The target is a protein containing a dehydrogenase E1 component domain. Its binding site is a largely nonpolar patch of helices and neighbouring strands and loops, with charged residues around the rim. The binder is a nanobody.

Target sequence: MTKEKLINFEKDIAKLFEQAKIPYPVHLSGGNEEQLIKIFKKIKKRDYIFSTHRSHYHYLLKGGNPERLKKMILEGKSMHVFNKKFNFLSSSIVAGTCSIAAGVALALKRKKTKRHVWCFIGDGAEDSGHFYEAVKYVNGHKLPCTFIIEDNNRSVETPKIARYGRAKVKWPGCVKRYRYNPTYPHVGIGKWVELCGKKVGGSSF

Starting nanobody: QVQLVETGGGLVQPGGSLRLSCTASGFTIKGLPSTWYRQAPGKQRELVAVIVEQFDIINYTDSVRGRFTISRDNTKNMVYLQMNSLKPEDTAVYYCNVLSVGSWGQGTQVTVSS

The predicted pose of the binder on its target:
């Protein structure tokens, strides 16, 4: 899966969304192609992926079939994807996968396999108690699990500084971070479209 | 409204057994990964058990392995934790988590005391 193929996939989905052919919220990936391609060079086929609601690039880079993913998107099923054949699970629940990922990593350590768990989270989820508890457990038991924070490259605001202070939260080595500039808003494509008499999309979410 | 409610806790003597239940409402648990966590007084929440049917994974933290069993009843929309050979160090509030829920419930208190 190349950078160009990833971008073109999301462009095709964006076009379908503009045409009101997707009657559900959609969360498009974009601006992180090179970072994810680099990360996925380290991820083996037998490794486990826990993904977010913004899961399209994770699915494709893990080896998921683009046409099957497109079908799931058109059916409104792309935010909760399970695929046993390549050990992939996604969820729209903020940080909800972290505790599950830790438990799977424990099982892998006990089986003495060389398989690894890769758990992707958004930067909003890194403030969750679920994430903090999972990280402490994984680190303390030296489990085969890496958490990857996908950080929007935007200005730092006072609320984060007031809670933990910017750059003062020191995560152990099982936590990795990359920054990117998203090319799509949180929901939709940056344009408002009308679905069943309601406006959906835009940048307001 | 999506909700998880833990029940089945209580006071039990060492060596006793309890069965904890986690009732899901507002969503169906079939096919969703589930865990049990516990929190002892003054300590952080810790993993107890995990089930991920899609990956054929059922596992337990070392301190409960061989004594506790996680299971599900999809027809009753419930997750269970069977707790045998209970020890005083198992005293904690027990919480379930199912992937569709992003917050902890109230939990159920288990107290193991002679």
């Amino acid at each position: 899966m190349t950078k160009e193929k990833l971008i073109n996939f999301e462009k095709d989905i964006a076009k379908l969304f503009e045409q009101a052919k997707i009657p559900y919220p959609v969360h498009l990936s974009g601006g992180n192609e090179e970072q994810l391609i680099k990360i996925f060079k380290k991820i083996k086929k037998r490794d486990y992926i826990f993904s977010t609601h913004r899961s399209h690039y994770h699915y494709l880079l893990k080896g998921g079939n683009p046409e099957r993913l497109k079908k799931m998107i058109l059916e409104g099923k792309s935010m909760h994807v399970f695929n046993k054949k390549f050990n992939f699970l996604s969820s729209s629940i903020v940080a909800g996968t972290c505790s599950i990922a830790a438990g799977v990593a424990l099982a892998l350590k006990r089986k003495k396999t060389k398989r690894h768990v890769w758990c992707f989270i958004g930067d909003g989820a890194e403030d969750s108690g679920h994430f903090y508890e999972a990280v402490k457990y994984v680190n303390g038991h030296k489990l085969p699990c890496t958490f990857i924070i996908e950080d929007n490259n935007r200005s730092v605001e006072t609320p984060k500084i007031a809670r933990y202070g910017r750059a003062k939260v020191k995560w152990p080595g099982c936590v990795k971070r990359y920054r990117y500039n998203p090319t799509y808003p949180h929901v939709g494509i940056g344009k408002w479209v009308e679905l069943c008499g309601k406006k959906v999309g835009g940048s307001s979410f | 409204q999506v909700q998880l409610v833990e029940t089945g806790g209580g006071l039990v003597q060492p060596g006793g057994s309890l069965r904890l239940s986690c009732t899901a409402s507002g969503f169906t648990i079939k096919g969703l990964p589930s865990t049990w966590y516990r929190q002892a007084p003054g300590k952080q929440r810790e993993l107890v058990a995990v089930i991920v049917e899609q990956f054929d994974i059922i596992n337990y933290t070392d301190s409960v392995r061989g004594r506790f069993t996680i299971s599900r009843d999809n027809t009753k929309n419930m997750v269970y934790l069977q707790m045998n050979s209970l020890k005083p160090e198992d005293t904690a509030v027990y919480y379930c988590n199912v992937l569709s829920v992003g917050s902890w419930g109230q939990g159920t208190q288990v107290t193991v005391s002679s």

Numbering runs sequentially along each chain and follows no antibody scheme. All structures and outcomes here are computed predictions, and none has been confirmed by experiment.

## Mutant 1: Pro33, Asp56 and Leu99

The nanobody takes serine in place of Pro33, threonine in place of Asp56 and isoleucine in place of Leu99. Pro33, in CDR1, rests on the target's Phe82, Leu89 and Ile100, while Asp56, in CDR2, forms a salt bridge with target Lys84. Leu99, in CDR3, lies against target Phe82, Leu89, Ser91, Gly96 and Thr97.

Predicted binding is much weaker, and the model finds no reliable placement for the nanobody. Disturbed nonpolar packing is a plausible cause, though no single substitution can be blamed.

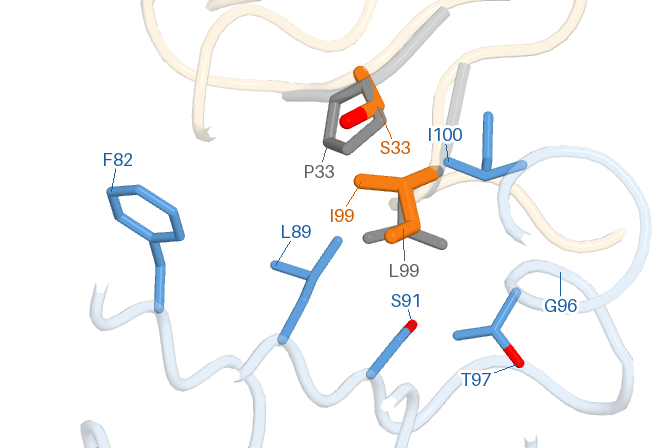
Isoleucine in place of Leu99 and serine in place of Pro33, with old side chains gray, new ones orange and target residues, including Phe82, Leu89 and Ile100, blue. These views use one predicted model apiece and draw its polar contacts as dashes; the text counts only contacts that most of the models share.

## Mutant 2: Asn59, Val101 and Gly102

This mutant has methionine in place of Asn59, threonine in place of Val101 and tyrosine in place of Gly102. Asn59, in CDR2, touches target Ala107 and hydrogen-bonds to Arg110; the CDR3 pair only graze target Ile93.

Predicted affinity is essentially unchanged, so the starting design stays. Met59 shifts to target Gly103 and Leu106, and Tyr102 meets target Ile93, but the nanobody's Arg45 loses its salt bridge to target Glu133. Gains and losses may cancel.

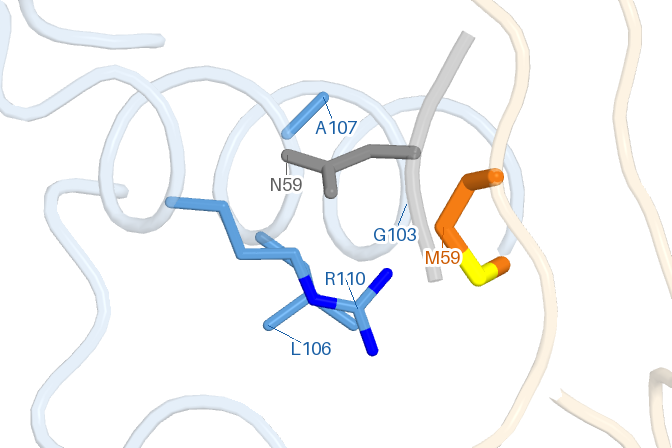
Methionine in place of Asn59, near target Gly103, Leu106, Ala107 and Arg110.

## Mutant 3: Asn97

Here we have leucine in place of Asn97, a CDR3 residue that hydrogen-bonds to target Ser99.

By the model, this mutant is less likely to bind. Leucine contacts target Gly96 and His130, but its side chain cannot hydrogen-bond, and the added packing apparently does not make up for that.

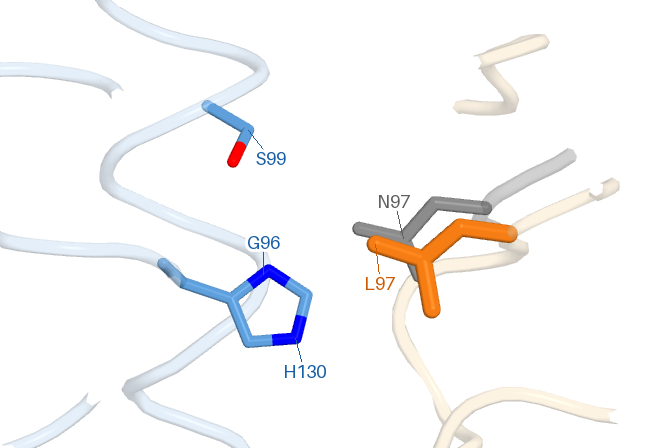
Leucine in place of Asn97, with target Gly96, Ser99 and His130.

## Mutant 4: Val52, Asp56 and Leu99

The substitutions are glycine in place of Val52, glutamate in place of Asp56 and isoleucine in place of Leu99. Val52, in CDR2, brushes target Ile100 and Val104, Asp56 pairs with target Lys84, and Leu99 covers the surface around target Leu89.

Predicted affinity is far lower, with no dependable complex to inspect. Isoleucine, which branches closer to the backbone than leucine, is a suspect shared with mutant 1, but glycine could also loosen CDR2.

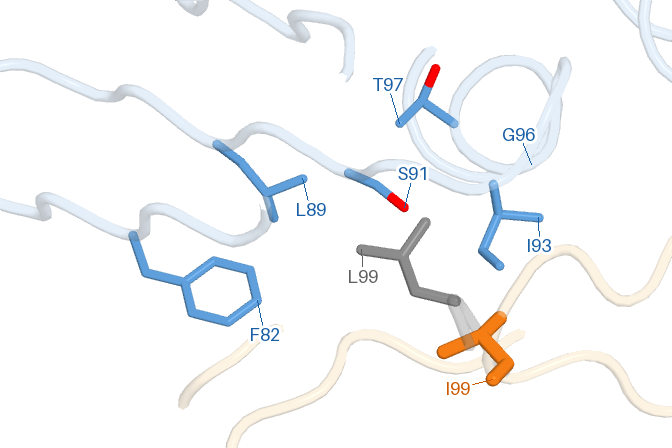
Isoleucine in place of Leu99, overlaid on the earlier pose beside target Phe82, Leu89, Ser91 and Thr97.

## Mutant 5: Asn59

Next comes aspartate in place of Asn59, whose neutral side chain lies against target Ala107 and hydrogen-bonds to Arg110.

Predicted binding is much stronger, and this becomes the best design so far. Aspartate keeps the packing and makes a salt bridge with target Arg110, while the nanobody's framework Leu47 gains contact with target Gly103 and Leu106. The likely advantage is a complementary charge with almost no change in shape.

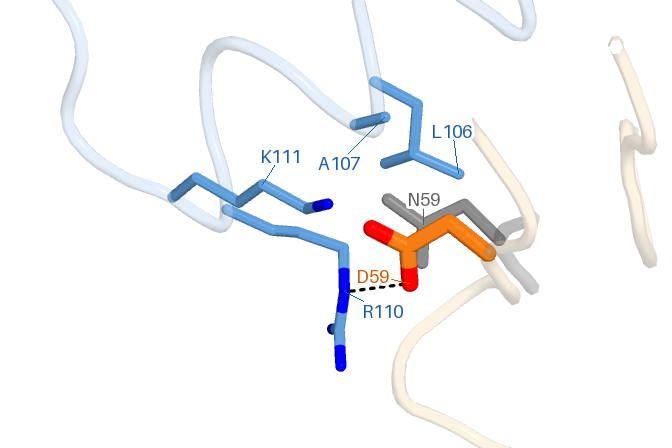
Aspartate in place of Asn59, beside target Leu106, Ala107, Arg110 and Lys111.

## Mutant 6: Asp56

With Asp59 carried forward, the nanobody takes serine in place of Asp56, the partner of target Lys84.

The model finds it about as likely to bind, and Asp56 stays. Serine gives up the salt bridge and only skims target Lys111. That bridge seems to contribute little, as is common for ion pairs exposed to water.

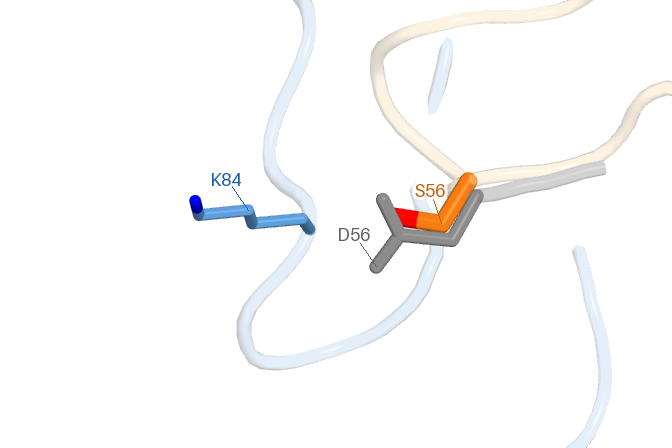
Serine in place of Asp56, with target Lys84.

## Mutant 7: Ile57, Asp59 and Leu99

This one combines leucine in place of Ile57, glutamate in place of Asp59 and glutamate in place of Leu99. Ile57, in CDR2, touches target Val104, Asp59 pairs with target Arg110, and Leu99 sits on target Leu89, Ser91 and Thr97.

The result is much lower predicted affinity. Leu57 adds contact with target Ala107, and Glu59 keeps the salt bridge. Glu99 hydrogen-bonds to target His80 and Ser91 but leaves Leu89 and Thr97. Putting a charge where leucine packed is probably costly, although the other substitutions may contribute.

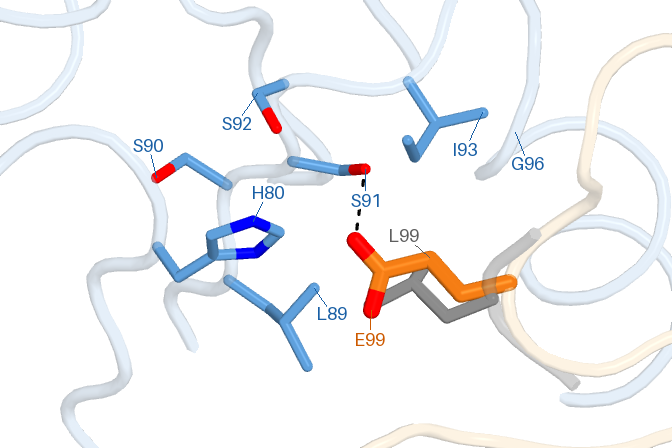
Glutamate in place of Leu99, near target His80, Leu89 and Ser91.

## Mutant 8: Val52

The only substitution is leucine in place of Val52, which makes glancing contact with target Ile100 and Val104.

This mutant is far less likely to bind, by the model, and has no convincing bound arrangement. Valine's sparse contacts do not explain so large an effect; perhaps space is tight, or its shape supports CDR2.

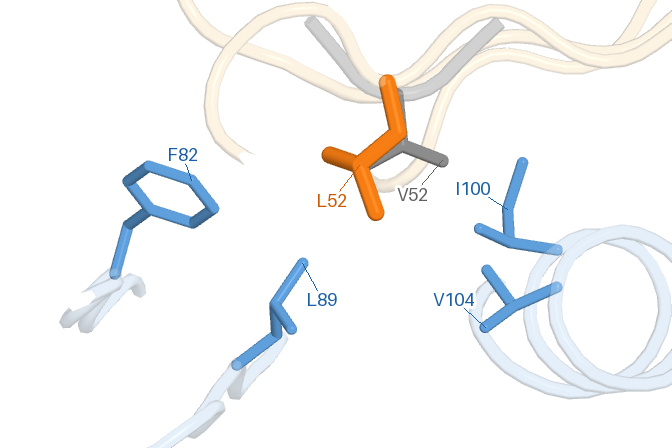
Leucine in place of Val52, with target Phe82, Leu89, Ile100 and Val104.

## Mutant 9: Ser34, Gln54 and Ser103

Each CDR changes, with alanine in place of Ser34, lysine in place of Gln54 and glutamate in place of Ser103. Ser34 grazes target Ile100, Gln54 leans on target Phe82, and the backbone of Ser103 hydrogen-bonds to target His130.

Predicted affinity is higher, and all three enter the best design so far. Their contacts stay the same, while the nanobody's Gly102 gains a backbone hydrogen bond to target His130. The loops may sit better, but the contacts do not reveal which substitution helps.

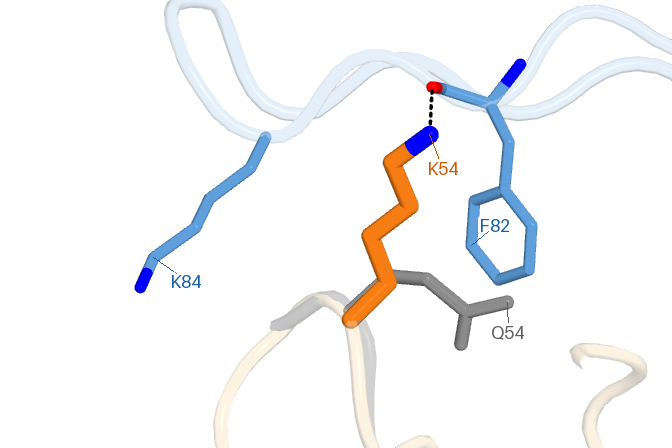
Lysine in place of Gln54, beside target Phe82 and Lys84.

## Mutant 10: Phe55

Now there is serine in place of Phe55, whose ring reaches from CDR2 to target Tyr48, Phe82, Lys84 and Asn87.

Predicted binding is far weaker, and the nanobody's position becomes uncertain. A small hydroxyl side chain presumably cannot replace the broad surface that the ring offers these aromatic neighbours.

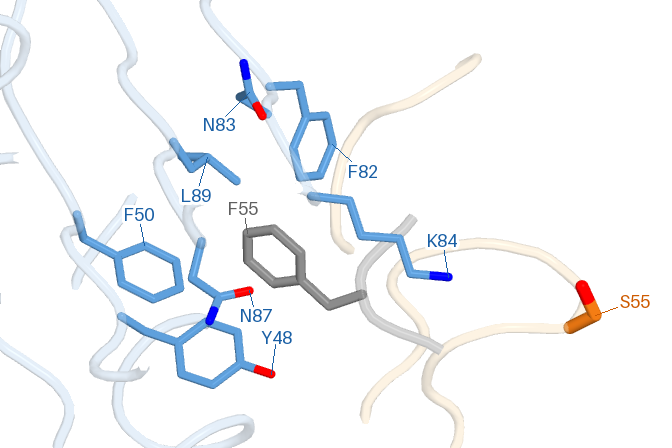
Serine in place of Phe55, overlaid on the earlier pose among target Tyr48, Phe82, Lys84 and Asn87.

## Mutant 11: Pro33, Ile57 and Asp59

The nanobody carries tyrosine in place of Pro33, methionine in place of Ile57 and isoleucine in place of Asp59. Pro33 meets target Phe82, Leu89 and Ile100, and Ile57 meets target Val104 and Ala107. Asp59 touches target Ala107, though its salt bridge no longer appears in the best design so far.

Binding is much less likely, by the model, which settles on no trustworthy complex. Tyrosine may crowd the proline's site, and position 59 loses its charge, but these effects cannot be separated.

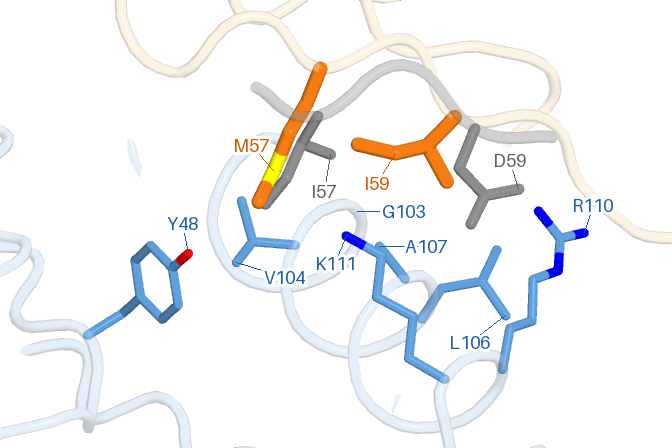
Isoleucine in place of Asp59 and methionine in place of Ile57, near target Val104, Ala107 and Arg110.

## Mutant 12: Gly31, Val50 and Gly102

Here are serine in place of Gly31, phenylalanine in place of Val50 and asparagine in place of Gly102. Gly31, in CDR1, brushes target Phe82; Val50, in CDR2, sits over target Gly103; and the Gly102 backbone bonds to target His130.

Predicted affinity is much lower. Ser31 stays peripheral, Phe50 spreads onto target Val104 and Ala107, and Asn102 bonds to the backbone of target Val94. However, the nanobody's Tyr37 and Thr61 lose hydrogen bonds to target Ser99 and Tyr137, respectively. The bulky ring may be lifting the framework off the helices.

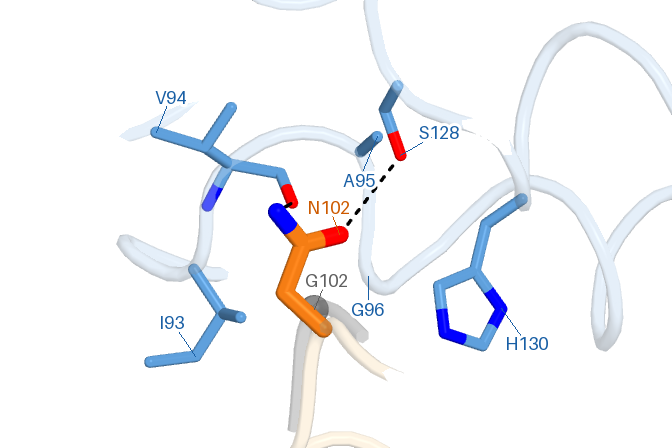
Asparagine in place of Gly102, with target Ile93, Val94 and His130.

## Mutant 13: Pro33

This mutant puts methionine in place of Pro33, amid the target's Phe82, Leu89 and Ile100.

Much weaker binding is predicted, with no reliable geometry. Methionine is nonpolar too, so the position probably needs proline's compact shape or backbone restraint. That would also fit the mutants carrying serine or tyrosine here.

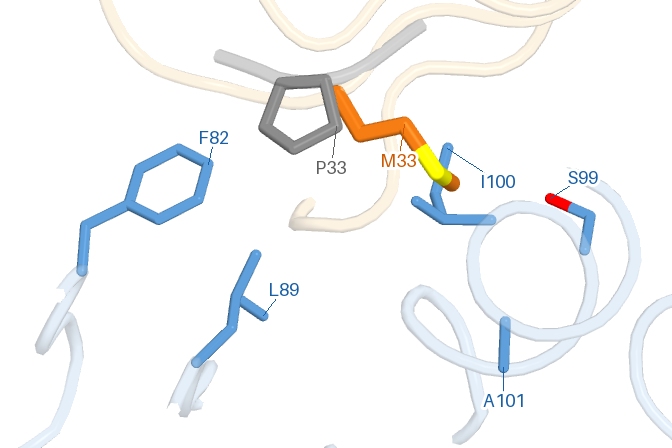
Methionine in place of Pro33, overlaid on the earlier pose with target Phe82, Leu89 and Ile100.

## Mutant 14: Asn97, Leu99 and Ser100

CDR3 takes tryptophan in place of Asn97, alanine in place of Leu99 and asparagine in place of Ser100. Asn97 hydrogen-bonds to target Gly96 and Ser99, Leu99 covers target Leu89, Ser91 and Thr97, and Ser100 skims target Ile93.

The model makes this mutant far less likely to bind. Trp97 retains the hydrogen bonding and reaches target Ile100, whereas Ala99 and Asn100 hardly meet the target. Losing leucine's packing is the likeliest cause, though it is not tested alone.

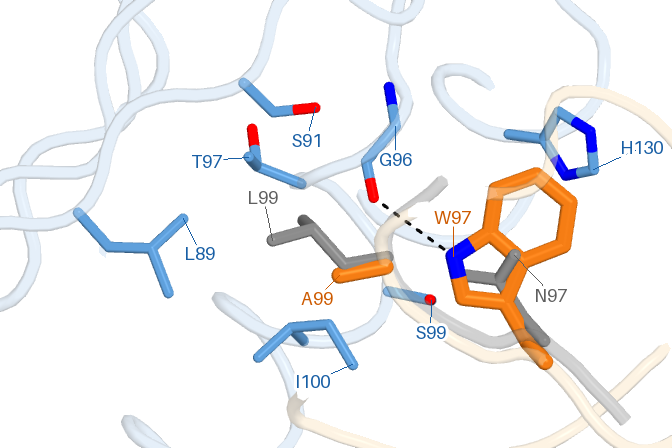
Tryptophan in place of Asn97 and alanine in place of Leu99, near target Leu89, Gly96, Ser99 and His130.

## Mutant 15: Val50, Lys54 and Val101

The substitutions are leucine in place of Val50, leucine in place of Lys54 and asparagine in place of Val101. Val50 contacts target Gly103, Lys54 contacts target Phe82, and Val101 lightly touches target Ile93, Gly96 and His130.

Predicted binding is much weaker. Leu50 adds target Val104, Leu54 adds target Asn83 and Lys84, and Asn101 only grazes target Ile93. Meanwhile the nanobody's Pro33 loses target Phe82 and its Phe55 loses target Lys84, so the new packing may displace more useful contacts.

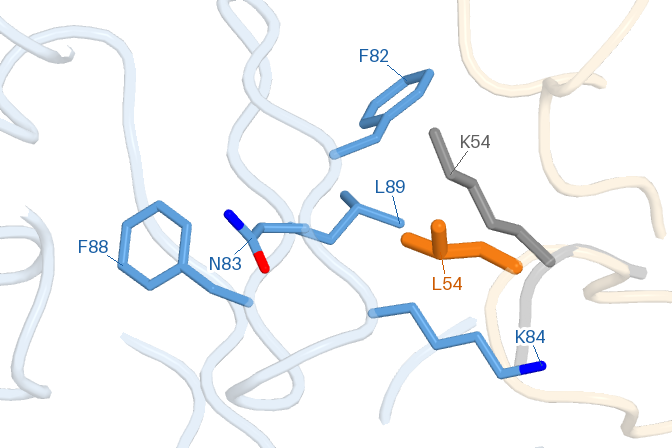
Leucine in place of Lys54, beside target Phe82, Asn83 and Lys84.

## Mutant 16: Ile57

Leucine in place of Ile57 now appears alone, at a position resting on target Val104 and Ala107.

Predicted affinity is lower. Leucine touches the same residues, but the nanobody's Pro33 loses contact with target Phe82. Moving the side chain's branch point may alter how the whole nanobody sits.

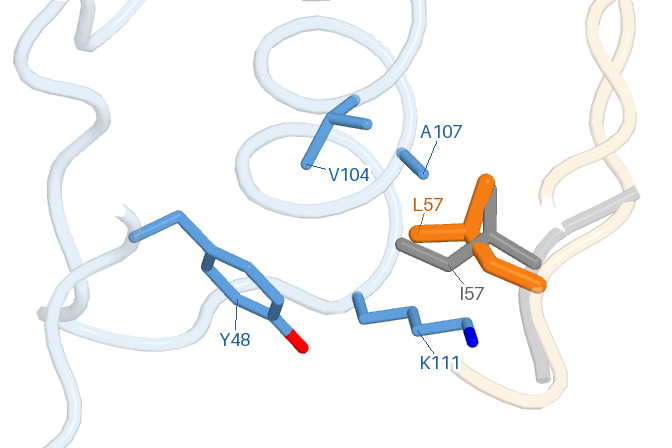
Leucine in place of Ile57, with target Tyr48, Val104, Ala107 and Lys111.

## Mutant 17: Thr35

The substitution is proline in place of Thr35, a CDR1 residue lying against target Ile100.

By the model, binding is much less likely, and no clear bound position emerges. Proline removes a backbone hydrogen-bond donor and may distort the strand leading out of CDR1.

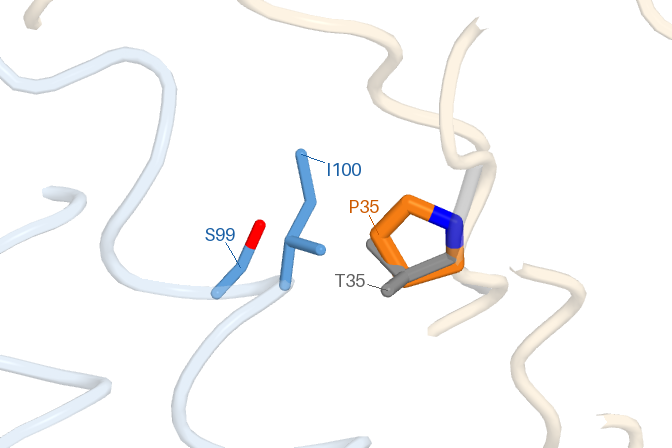
Proline in place of Thr35, beside target Ser99 and Ile100.

## Mutant 18: Gly31

Here serine in place of Gly31 stands alone, where glycine just reaches target Phe82.

Predicted binding is about the same, and glycine stays. Serine makes no consistent target contact, which points to the other substitutions as the trouble in mutant 12. The nanobody's Gly102 also loses its bond to target His130, suggesting that this bond matters little.

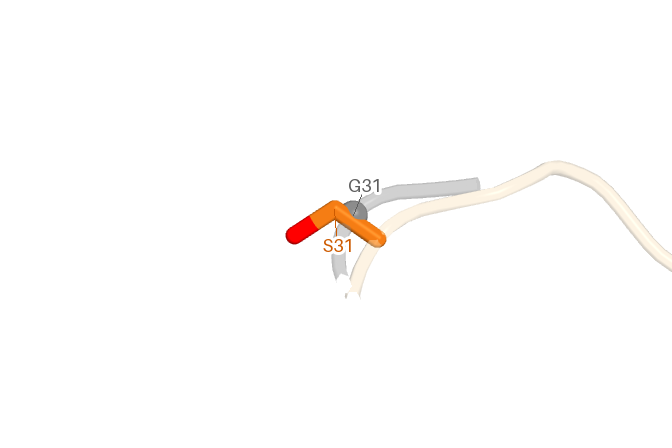
Serine in place of Gly31, with no target residue close enough to be drawn.

## What this target wants

The best design overall is mutant 9, with predicted binding much stronger than at the start. It carries alanine in place of Ser34, lysine in place of Gln54, aspartate in place of Asn59 and glutamate in place of Ser103.

Final nanobody: QVQLVETGGGLVQPGGSLRLSCTASGFTIKGLPATWYRQAPGKQRELVAVIVEKFDIIDYTDSVRGRFTISRDNTKNMVYLQMNSLKPEDTAVYYCNVLSVGEWGQGTQVTVSS

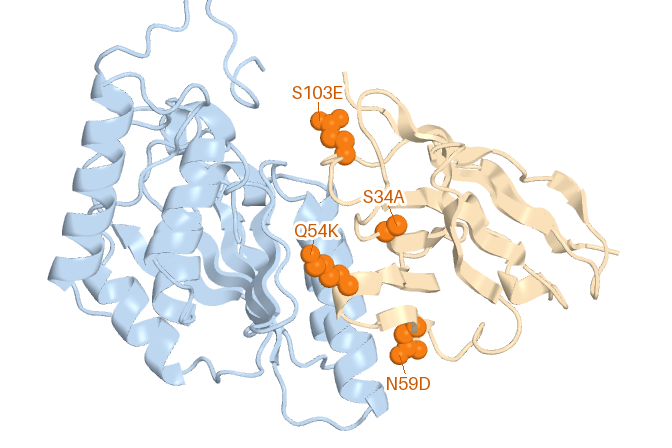
The whole final complex, with the target pale blue, the nanobody pale orange and side chains that differ from the start as orange spheres.

The predictions favor closely fitted nonpolar residues: the nanobody's Pro33 against target Phe82, Leu89 and Ile100, its aromatic Phe55 beside target Tyr48, its Ile57 on target Val104 and Ala107, and a compact valine at 52. The nanobody's Leu99 and Val50 also look worth keeping, though that evidence comes only from combined substitutions.

Among polar residues, they favor the nanobody's Asn97, which hydrogen-bonds to target Gly96 and Ser99, and aspartate at 59, near target Arg110. That aspartate gives the largest predicted gain, although its salt bridge is absent from the final model. The nanobody's framework also meets the helices through Tyr37, Arg45, Leu47 and Thr61, while its positions 31 and 56 tolerate serine.

The predictions argue against extra bulk at nanobody positions 33 and 52, a small polar residue at 55, proline at 35 and leucine at 57 or 97. On this surface, added contacts seem to be worth little when they disturb the existing fit.